# A minibinder at the surface of a short-chain dehydrogenase/reductase

The surface covered by this binder centred on a β-strand whose backbone was available for pairing. Around the strand, helices offered hydrophobic patches bordered by charged side chains. The target was the short-chain dehydrogenase/reductase SDR from Vulcanisaeta moutnovskia, and the design was an 83-residue minibinder. However plausible, the structures and binding effects described here were all computed, not measured.

Target sequence: MSKYAIPEMLRRSKGIIVNIASVAGIRPLPLAMPYSVSKAGLIMLTKSMAVEYGNRGIRVNAIAPGWVSTPMAVRAASAYGTTYEEFTKQFLQRIPLGRFADPTEIAKVVLFLASDDSSYMNGAVVVVDGAISIA

Starting binder: SHLRKFRIVAINKKTGREVPVEVEVTSDDDDDDDDDDDGSSVKIRFFDDNGDVDVMVSLNIFFDKDEVDEFIRALIELRAERQ

Predicted starting complex, target first:
Amino acid sequence: MSKYAIPEMLRRSKGIIVNIASVAGIRPLPLAMPYSVSKAGLIMLTKSMAVEYGNRGIRVNAIAPGWVSTPMAVRAASAYGTTYEEFTKQFLQRIPLGRFADPTEIAKVVLFLASDDSSYMNGAVVVVDGAISIA
Amino acid sequence: SHLRKFRIVAINKKTGREVPVEVEVTSDDDDDDDDDDDGSSVKIRFFDDNGDVDVMVSLNIFFDKDEVDEFIRALIELRAERQ
């Protein structure tokens, strides 16, 4: 059993860490202070680990998603007697891409960061949010 | 804190290759007894051909468990397709 993946990676001088943060860790969200602080902390931890372990062959990056489509949003629309599209319309106006991300769209970026295709990325915070955090 | 670990073996559907994955959930609600798991964390580990951890994906749970589960499922499926 591997209790401590980081110590094992350090011993082998090899490893990739991807942290799932949030745009809430970059731009404050009202009424979400504990969540936002936690995600801001994870972003700083990502950068600190990248600097500290980079010479040990370990890369550490974060992804910062915006809004992701989930079964809960579908169930909420159904419970209010409407479609997913109609229920979410008012929130989608804030997203320049005009839709929530699909979970697979987030997963694809994570796997890019976990591959040799991103071999010079270390300490990066990759925003994947349809431009909501800059709109 | 409360630790739960489980091992999953995903399958590349085209090749039959087995893709082991370890999922670890750590919750602080044991210390609080409130069923509040907004401090929970999830670590997902992928392995190289030698059986050593080569990738770790880390996230905190502050949302509905279903949201996190859907992302984890997508991640594992896509990883298996690419192995």

In the starting model, the binder's fourth strand paired with target I16, V18 and I20. The following loop lay against target Y35 and S38, and the binder's helix covered the target helix running from P103 past L111.

Each candidate was made from the best design so far, called the template, which stayed in place unless a candidate surpassed it. Below, target residues are labelled as such, and all others belong to the binder.

## The helix and the paired strand

The first candidate combined A74→Y, R79→S and R82→M in the helix. A74 had rested on target P103 and T104, and both arginines on target L111. The prediction read: probably a much worse binder. No reliable pose emerged. Tyrosine may have been too large for the alanine's space, but the loss of the arginines could also have mattered.

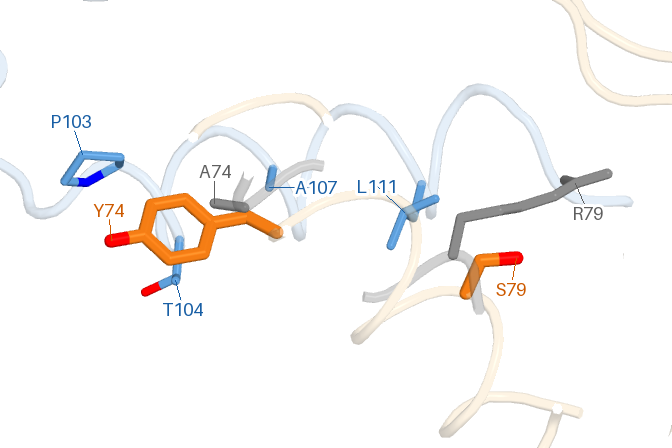
A74→Y and R79→S near target P103, T104, A107 and L111, with old side chains gray, new ones orange and target residues blue. The close-ups each come from a single predicted structure, whose polar contacts are dashed; the text counts only contacts that most of the models share.

Next came V53→P, S58→N and D64→S. In the loops, V53 had made a backbone hydrogen bond to target R12 and D64 a salt bridge to target R75, while strand residue S58 paired with target V18 and I20. Of the template and this variant, neither was the better predicted binder. P53 met target A5 and E8, N58 kept the pairing and added a hydrogen bond to target N19, and S64 hydrogen-bonded to target R75. These gains perhaps offset the losses, which included the salt bridge and F71's contact with target I20.

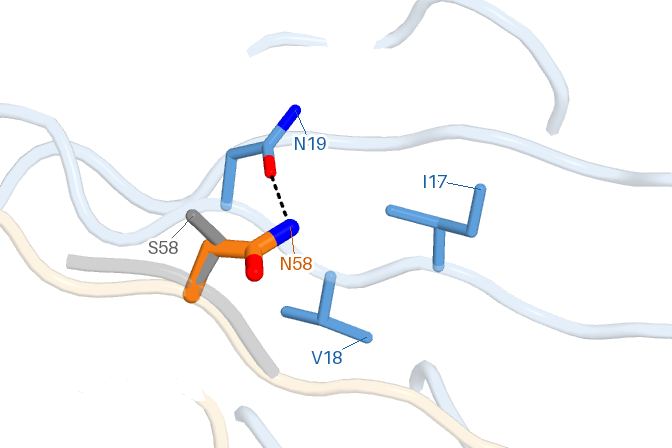
S58→N beside target I17, V18 and N19.

M56→L and L78→E changed a strand residue lying on target I6 and I17 and a helix residue lying on target T104 and A107. In the model, this pair seemed to help binding, and it became the template. L56 kept the backbone pairing and touched target A5 and I17, while E78 lay against target K108 and L111. F46 also reached target L111, and N60 hydrogen-bonded to target K39. Leucine preserved a hydrophobic surface, and glutamate plausibly suited the nearby lysine, although no salt bridge appeared. Neither replacement could be credited alone.

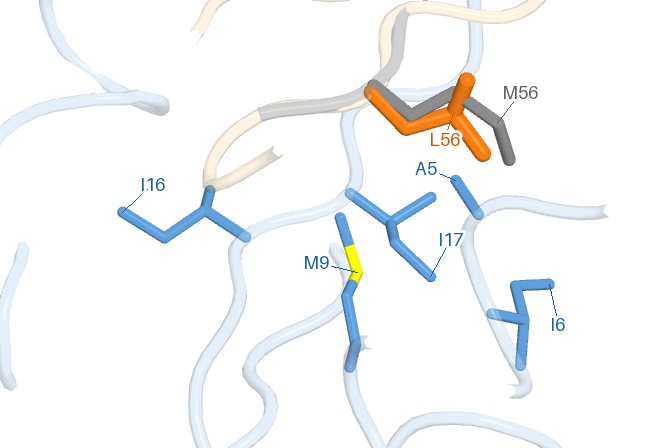
M56→L among target A5, I6, M9, I16 and I17.

## The aromatic loop and the middle of the helix

F62→I and L75→M altered a loop ring touching target Y35 and S38 and a helix leucine seated on target A107, V110 and L111. Set against the template, predicted affinity came out far behind. M75 retained those neighbours, but I62 only grazed target Y35, N60 lost its bond to target K39, and D52 approached the like-charged target E8. The contacts suggested that the loop had suffered more than the helix.

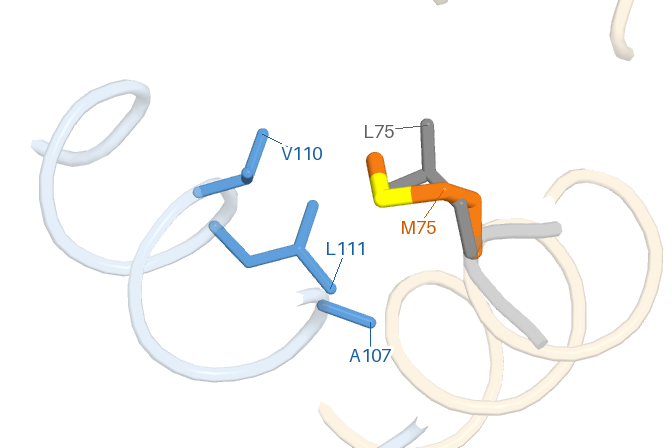
L75→M against target A107, V110 and L111.

F63→E replaced the adjacent ring, also on target Y35, and L75→I changed the same helix leucine. In this variant, the modelled bond with the target was much weaker than in the template. E63 found no lasting partner and I75 missed target V110, although the strand gained contacts with target M1 and N19. A carboxylate probably substituted poorly for aromatic packing, and isoleucine's earlier branching may have shortened its reach.

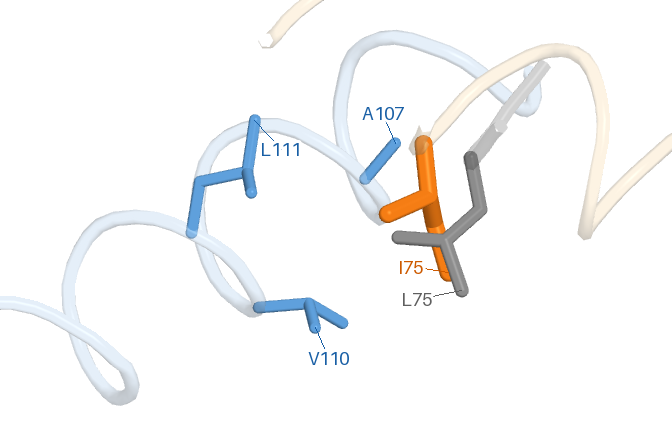
L75→I against target A107, V110 and L111.

## Along the strand and across the helical face

D54→L and S58→N changed strand residues whose backbones had paired with target I16 and with target V18 and I20, respectively. Computed affinity declined steeply. The binder shifted, both positions lost their pairing, and F63, F71 and A74 lost contacts too. Since N58 had appeared in a neutral candidate, suspicion fell on L54, though the template differed. Even a residue that binds through its backbone may depend on its side chain for positioning.

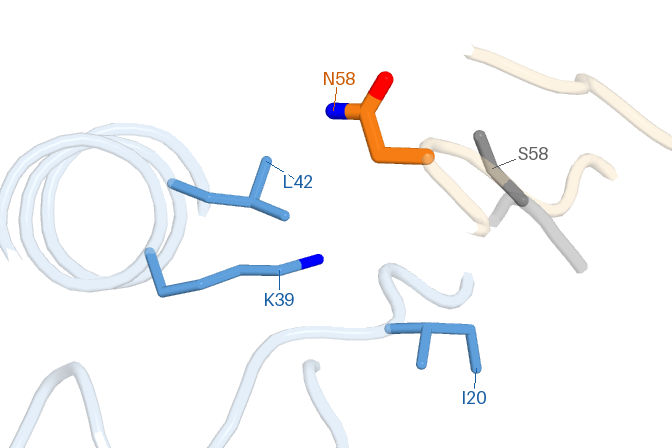
S58→N near target I20, K39 and L42, with the old binder laid onto the new pose.

In the helix, E70→A replaced a glutamate touching target P71 and P103, and F71→Y added a hydroxyl to a ring among target I20, I106 and A107. The forecast: probably a far poorer binder. A70 scarcely reached target P103, Y71 lost target A107, and F63 left target Y35. Burying a hydroxyl among nonpolar groups was a plausible cost, as was shortening the glutamate.

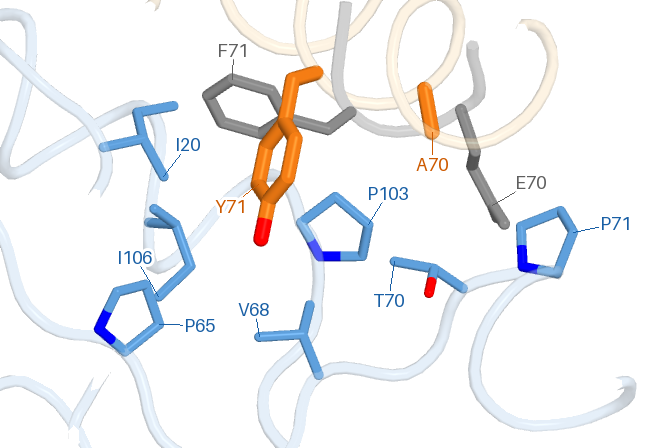
F71→Y and E70→A near target I20, P71, P103 and I106.

V53→K, E70→D and E78→D involved the loop residue bonded to target R12, the glutamate on target P71 and P103, and the glutamate on target K108 and L111. Of the two designs, the template was expected to bind far better. The variant could not be placed with confidence, so contacts offered no explanation. Aspartate keeps glutamate's charge with less reach, which may have mattered, as might the added lysine.

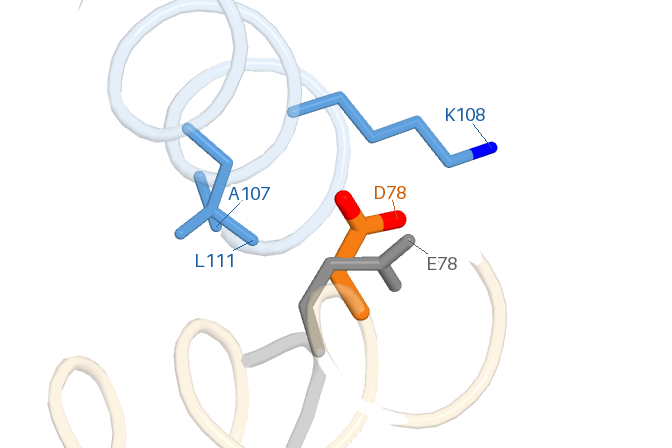
E78→D beside target A107, K108 and L111.

Another candidate carried V53→D, L56→F and A74→F, at positions that had contacted target R12, target A5 and I17, and target P103 and T104, respectively. The set seemed to hurt predicted binding badly. D53 lost the hydrogen bond and F74 lost target P103, while F56 kept its contacts and added target S2. V57 also parted from target I20, and F63 moved from target Y35 to target T70. The larger side chains may have disturbed the fit beyond their own sites.

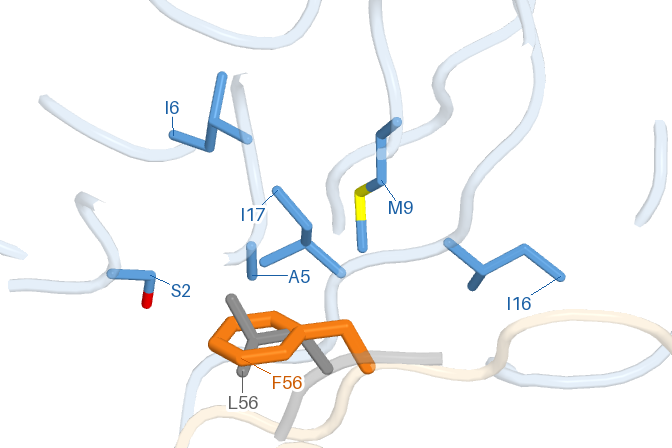
L56→F among target S2, A5, I6 and I17.

F63→W enlarged the loop ring on target Y35, and R79→K changed a helix residue on target L111. Modelled affinity came out well behind the template's. K79 kept its contact, but W63 settled nowhere on the target, and F46, N60 and F71 lost contacts. The bulkier ring looked the likelier cause.

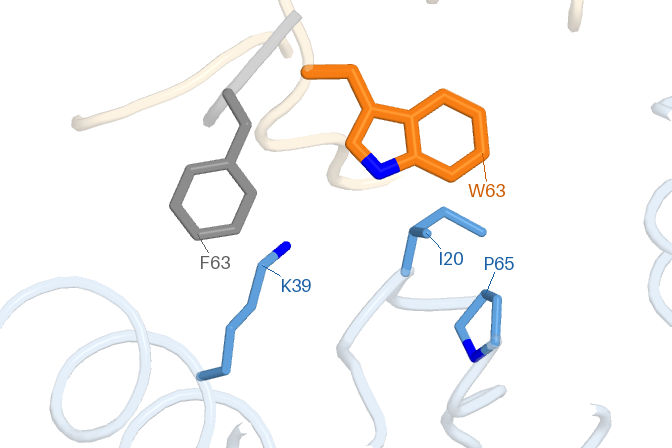
F63→W near target I20, K39 and P65, with the old binder laid onto the new pose.

F46→Y, L56→F and L75→K came together. F46, in the third strand, had touched target L111, L56 target A5 and I17, and L75 target A107, V110 and L111. The computed association was far weaker than the template's, with no dependable pose. A lysine charge on that hydrophobic patch was a reasonable suspect, but its effect was not isolated.

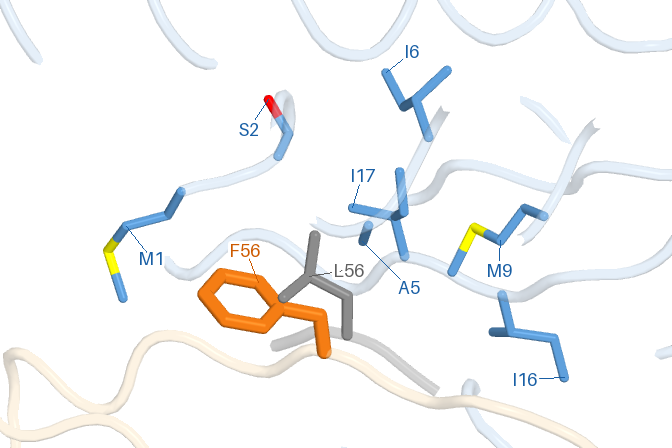
L56→F near target M1, S2, A5 and I17.

F63→W was then paired with A74→D, changing the ring on target Y35 and the alanine on target P103 and T104. Predicted affinity fell sharply. W63 merely brushed target M72, and D74 kept only target T104. E67 gained a hydrogen bond to target T70, but the losses included D66's salt bridge to target R75 and N60's bond to target K39. Both tryptophan candidates had lost the contact between position 63 and target Y35, suggesting that aromatic character alone was insufficient.

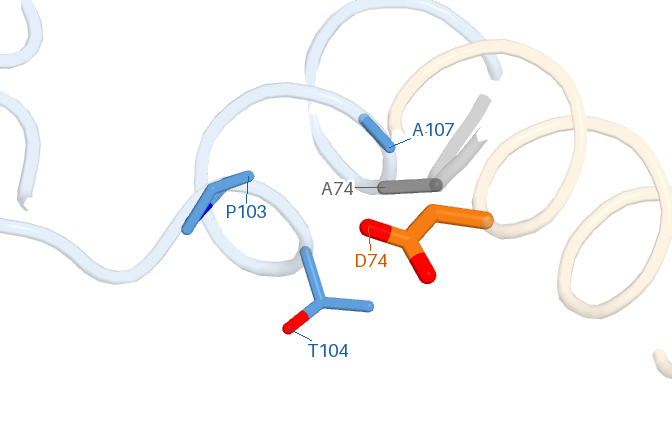
A74→D beside target P103, T104 and A107.

L56→A, E78→K and R82→T changed the strand leucine on target A5 and I17, the helix glutamate on target K108 and L111, and the arginine on target L111. The computed verdict: probably a much weaker binder. A56 kept its backbone bonds without side-chain packing, K78 put a positive charge near target K108, and T82 had no stable contact. D54 also came unpaired from target I16. Lost packing and charge repulsion could both have contributed.

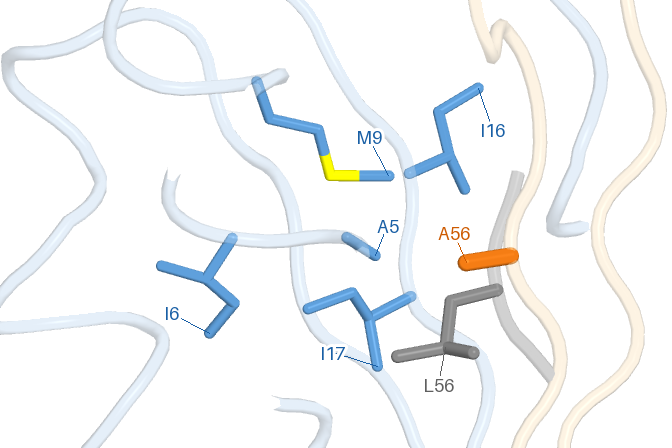
L56→A among target A5, I6, M9, I16 and I17.

D52→E, E67→V and L75→Y altered a loop residue on target R12, a helix residue on target T70, and the leucine on target A107, V110 and L111. Between variant and template, the prediction strongly favored the template. There was no trustworthy pose to explain why, though tyrosine may have overfilled the leucine's site.

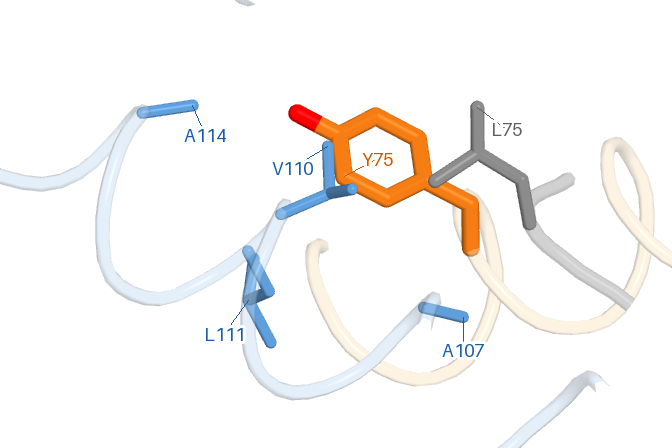
L75→Y against target A107, V110, L111 and A114.

D52→R and V53→A changed the loop residues contacting target R12, while F71→Y changed the ring among target I20, I106 and A107. This combination appeared to damage modelled binding severely. The pose shifted, both loop residues disengaged, and the strand came away from target I16 and A114, although K43 gained a salt bridge to target E8. Y71 again missed target A107. Repulsion between R52 and target R12 may have helped peel back the strand.

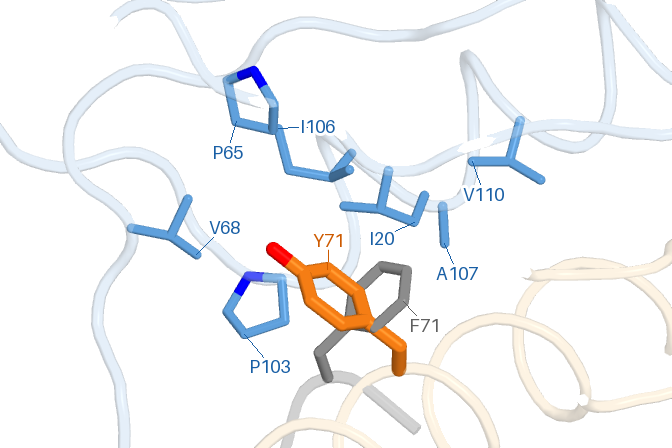
F71→Y among target I20, I106, A107 and V110.

F71→L and L75→R replaced the helix residues that together covered target I20, I106, A107, V110 and L111. Expected affinity trailed the template's by a wide margin, and the binder's placement was uncertain. Shrinking one hydrophobic side chain and charging its neighbour probably left this nonpolar surface poorly matched.

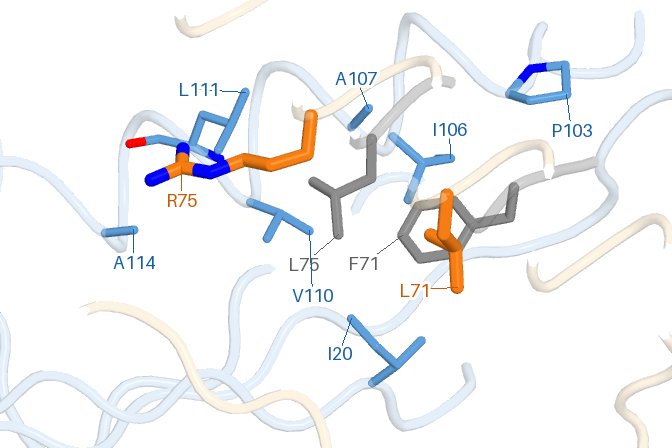
F71→L and L75→R near target I20, I106, A107, V110 and L111, with the variant laid onto the earlier design's pose.

## The loops flanking the paired strand

V53→P, L59→I and I61→V bracketed the strand. V53 had bonded to target R12, L59 had touched target I20, and I61 had lacked a steady partner. Predicted affinity improved, and all three replacements entered the template. P53 kept the backbone bond and added target E8, I59 stayed on target I20, and V61 lay against target Y35 and K39, with a backbone hydrogen bond to the latter. N60 gained contacts with target S38 and L42. The smaller valine may have let its loop settle closer, while proline may have stiffened the other loop, though it had also appeared in a neutral candidate. Together they apparently outweighed D52's approach to target E8 and E70's departure from target P103.

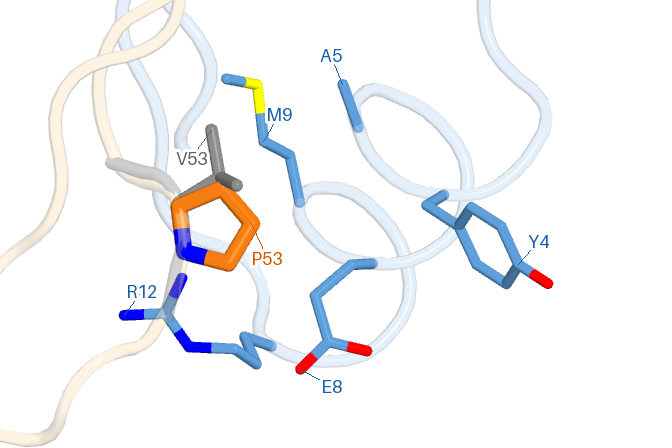
V53→P beside target A5, E8, M9 and R12.

D54→Q, N60→D and F63→M followed. D54 had paired with target I16, N60 had engaged target S38, K39 and L42, and F63 had rested on target Y35. The assessment: probably a far worse binder, by prediction. No convincing pose was found. Aspartate lacks asparagine's side-chain hydrogen-bond donor, a possible cost beside the backbone of target S38, but either companion replacement could have been responsible.

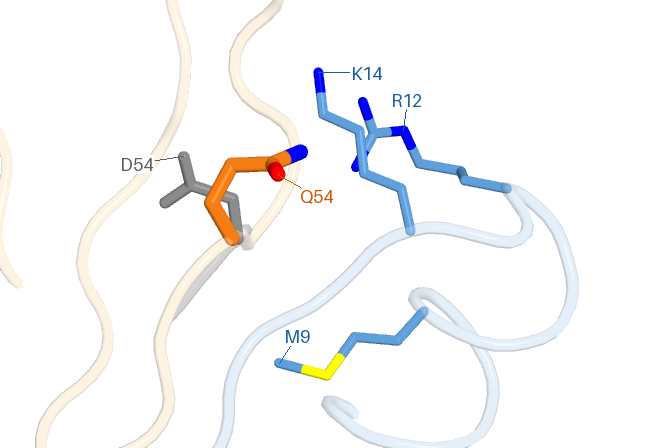
D54→Q near target M9, R12 and K14.

E22→D changed a second-strand residue with no regular target contact, and F62→E a ring that now only skimmed target Y35. Of the two designs, the template was by far the better predicted binder. Neither new residue held the target. N60 lost its bonds to target S38 and K39, and F46 left target L111. F62 may have supported the loop's shape, since its slight direct contact hardly explained the drop.

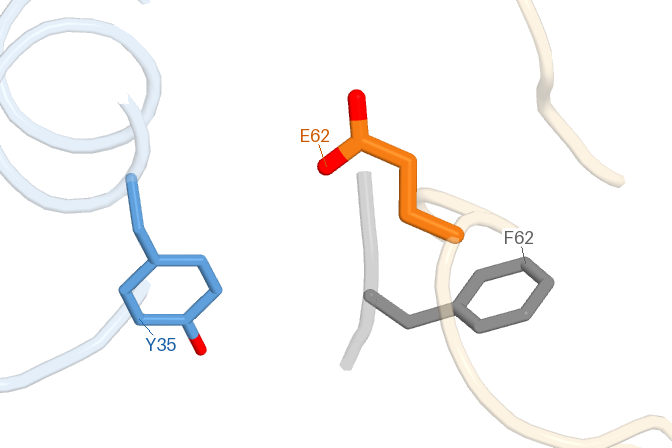
F62→E beside target Y35.

## The interface as a whole

The best design carried V53→P, M56→L, L59→I, I61→V and L78→E. It was predicted to bind better than the starting design, and its interface was modelled with confidence.

Final binder: SHLRKFRIVAINKKTGREVPVEVEVTSDDDDDDDDDDDGSSVKIRFFDDNGDPDVLVSINVFFDKDEVDEFIRALIEERAERQ

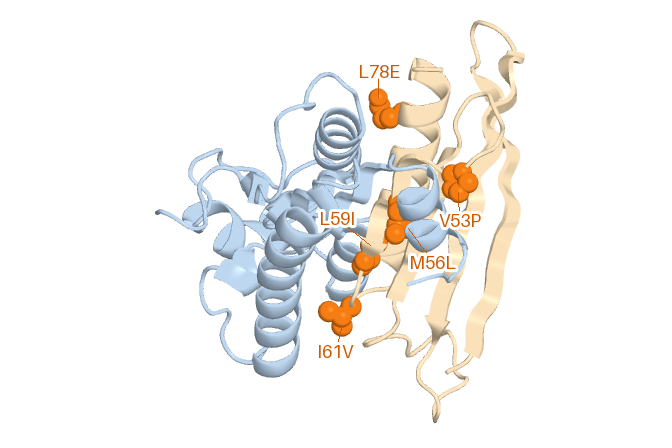
The whole final complex, with the target pale blue, the binder pale orange and side chains that differ from the start as orange spheres.

Because replacements always came in groups, preferences at single positions remained inferences. The predictions favored a strand paired through D54, L56 and S58 with target I16, V18 and I20, supported by aliphatic side chains at 55, 56, 57 and 59. Before the strand, they favored D52 and P53 beside target R12. After it, they favored a hydrogen-bonding N60, a compact V61 and phenylalanines at 62 and 63, facing target Y35, S38 and K39.

On the helix, the preferred arrangement put F71 and L75 over the hydrophobic patch around target A107 and V110, a small A74 against target P103 and T104, and acidic residues near target R75 and K108. The predictions argued against a hydroxyl at 71, charge or extra bulk at 63, 74 and 75, and positive charges near target R12 or K108. They also discouraged replacing D54, F62 or L75, even conservatively at 75, and making residue 56 much smaller or larger than leucine.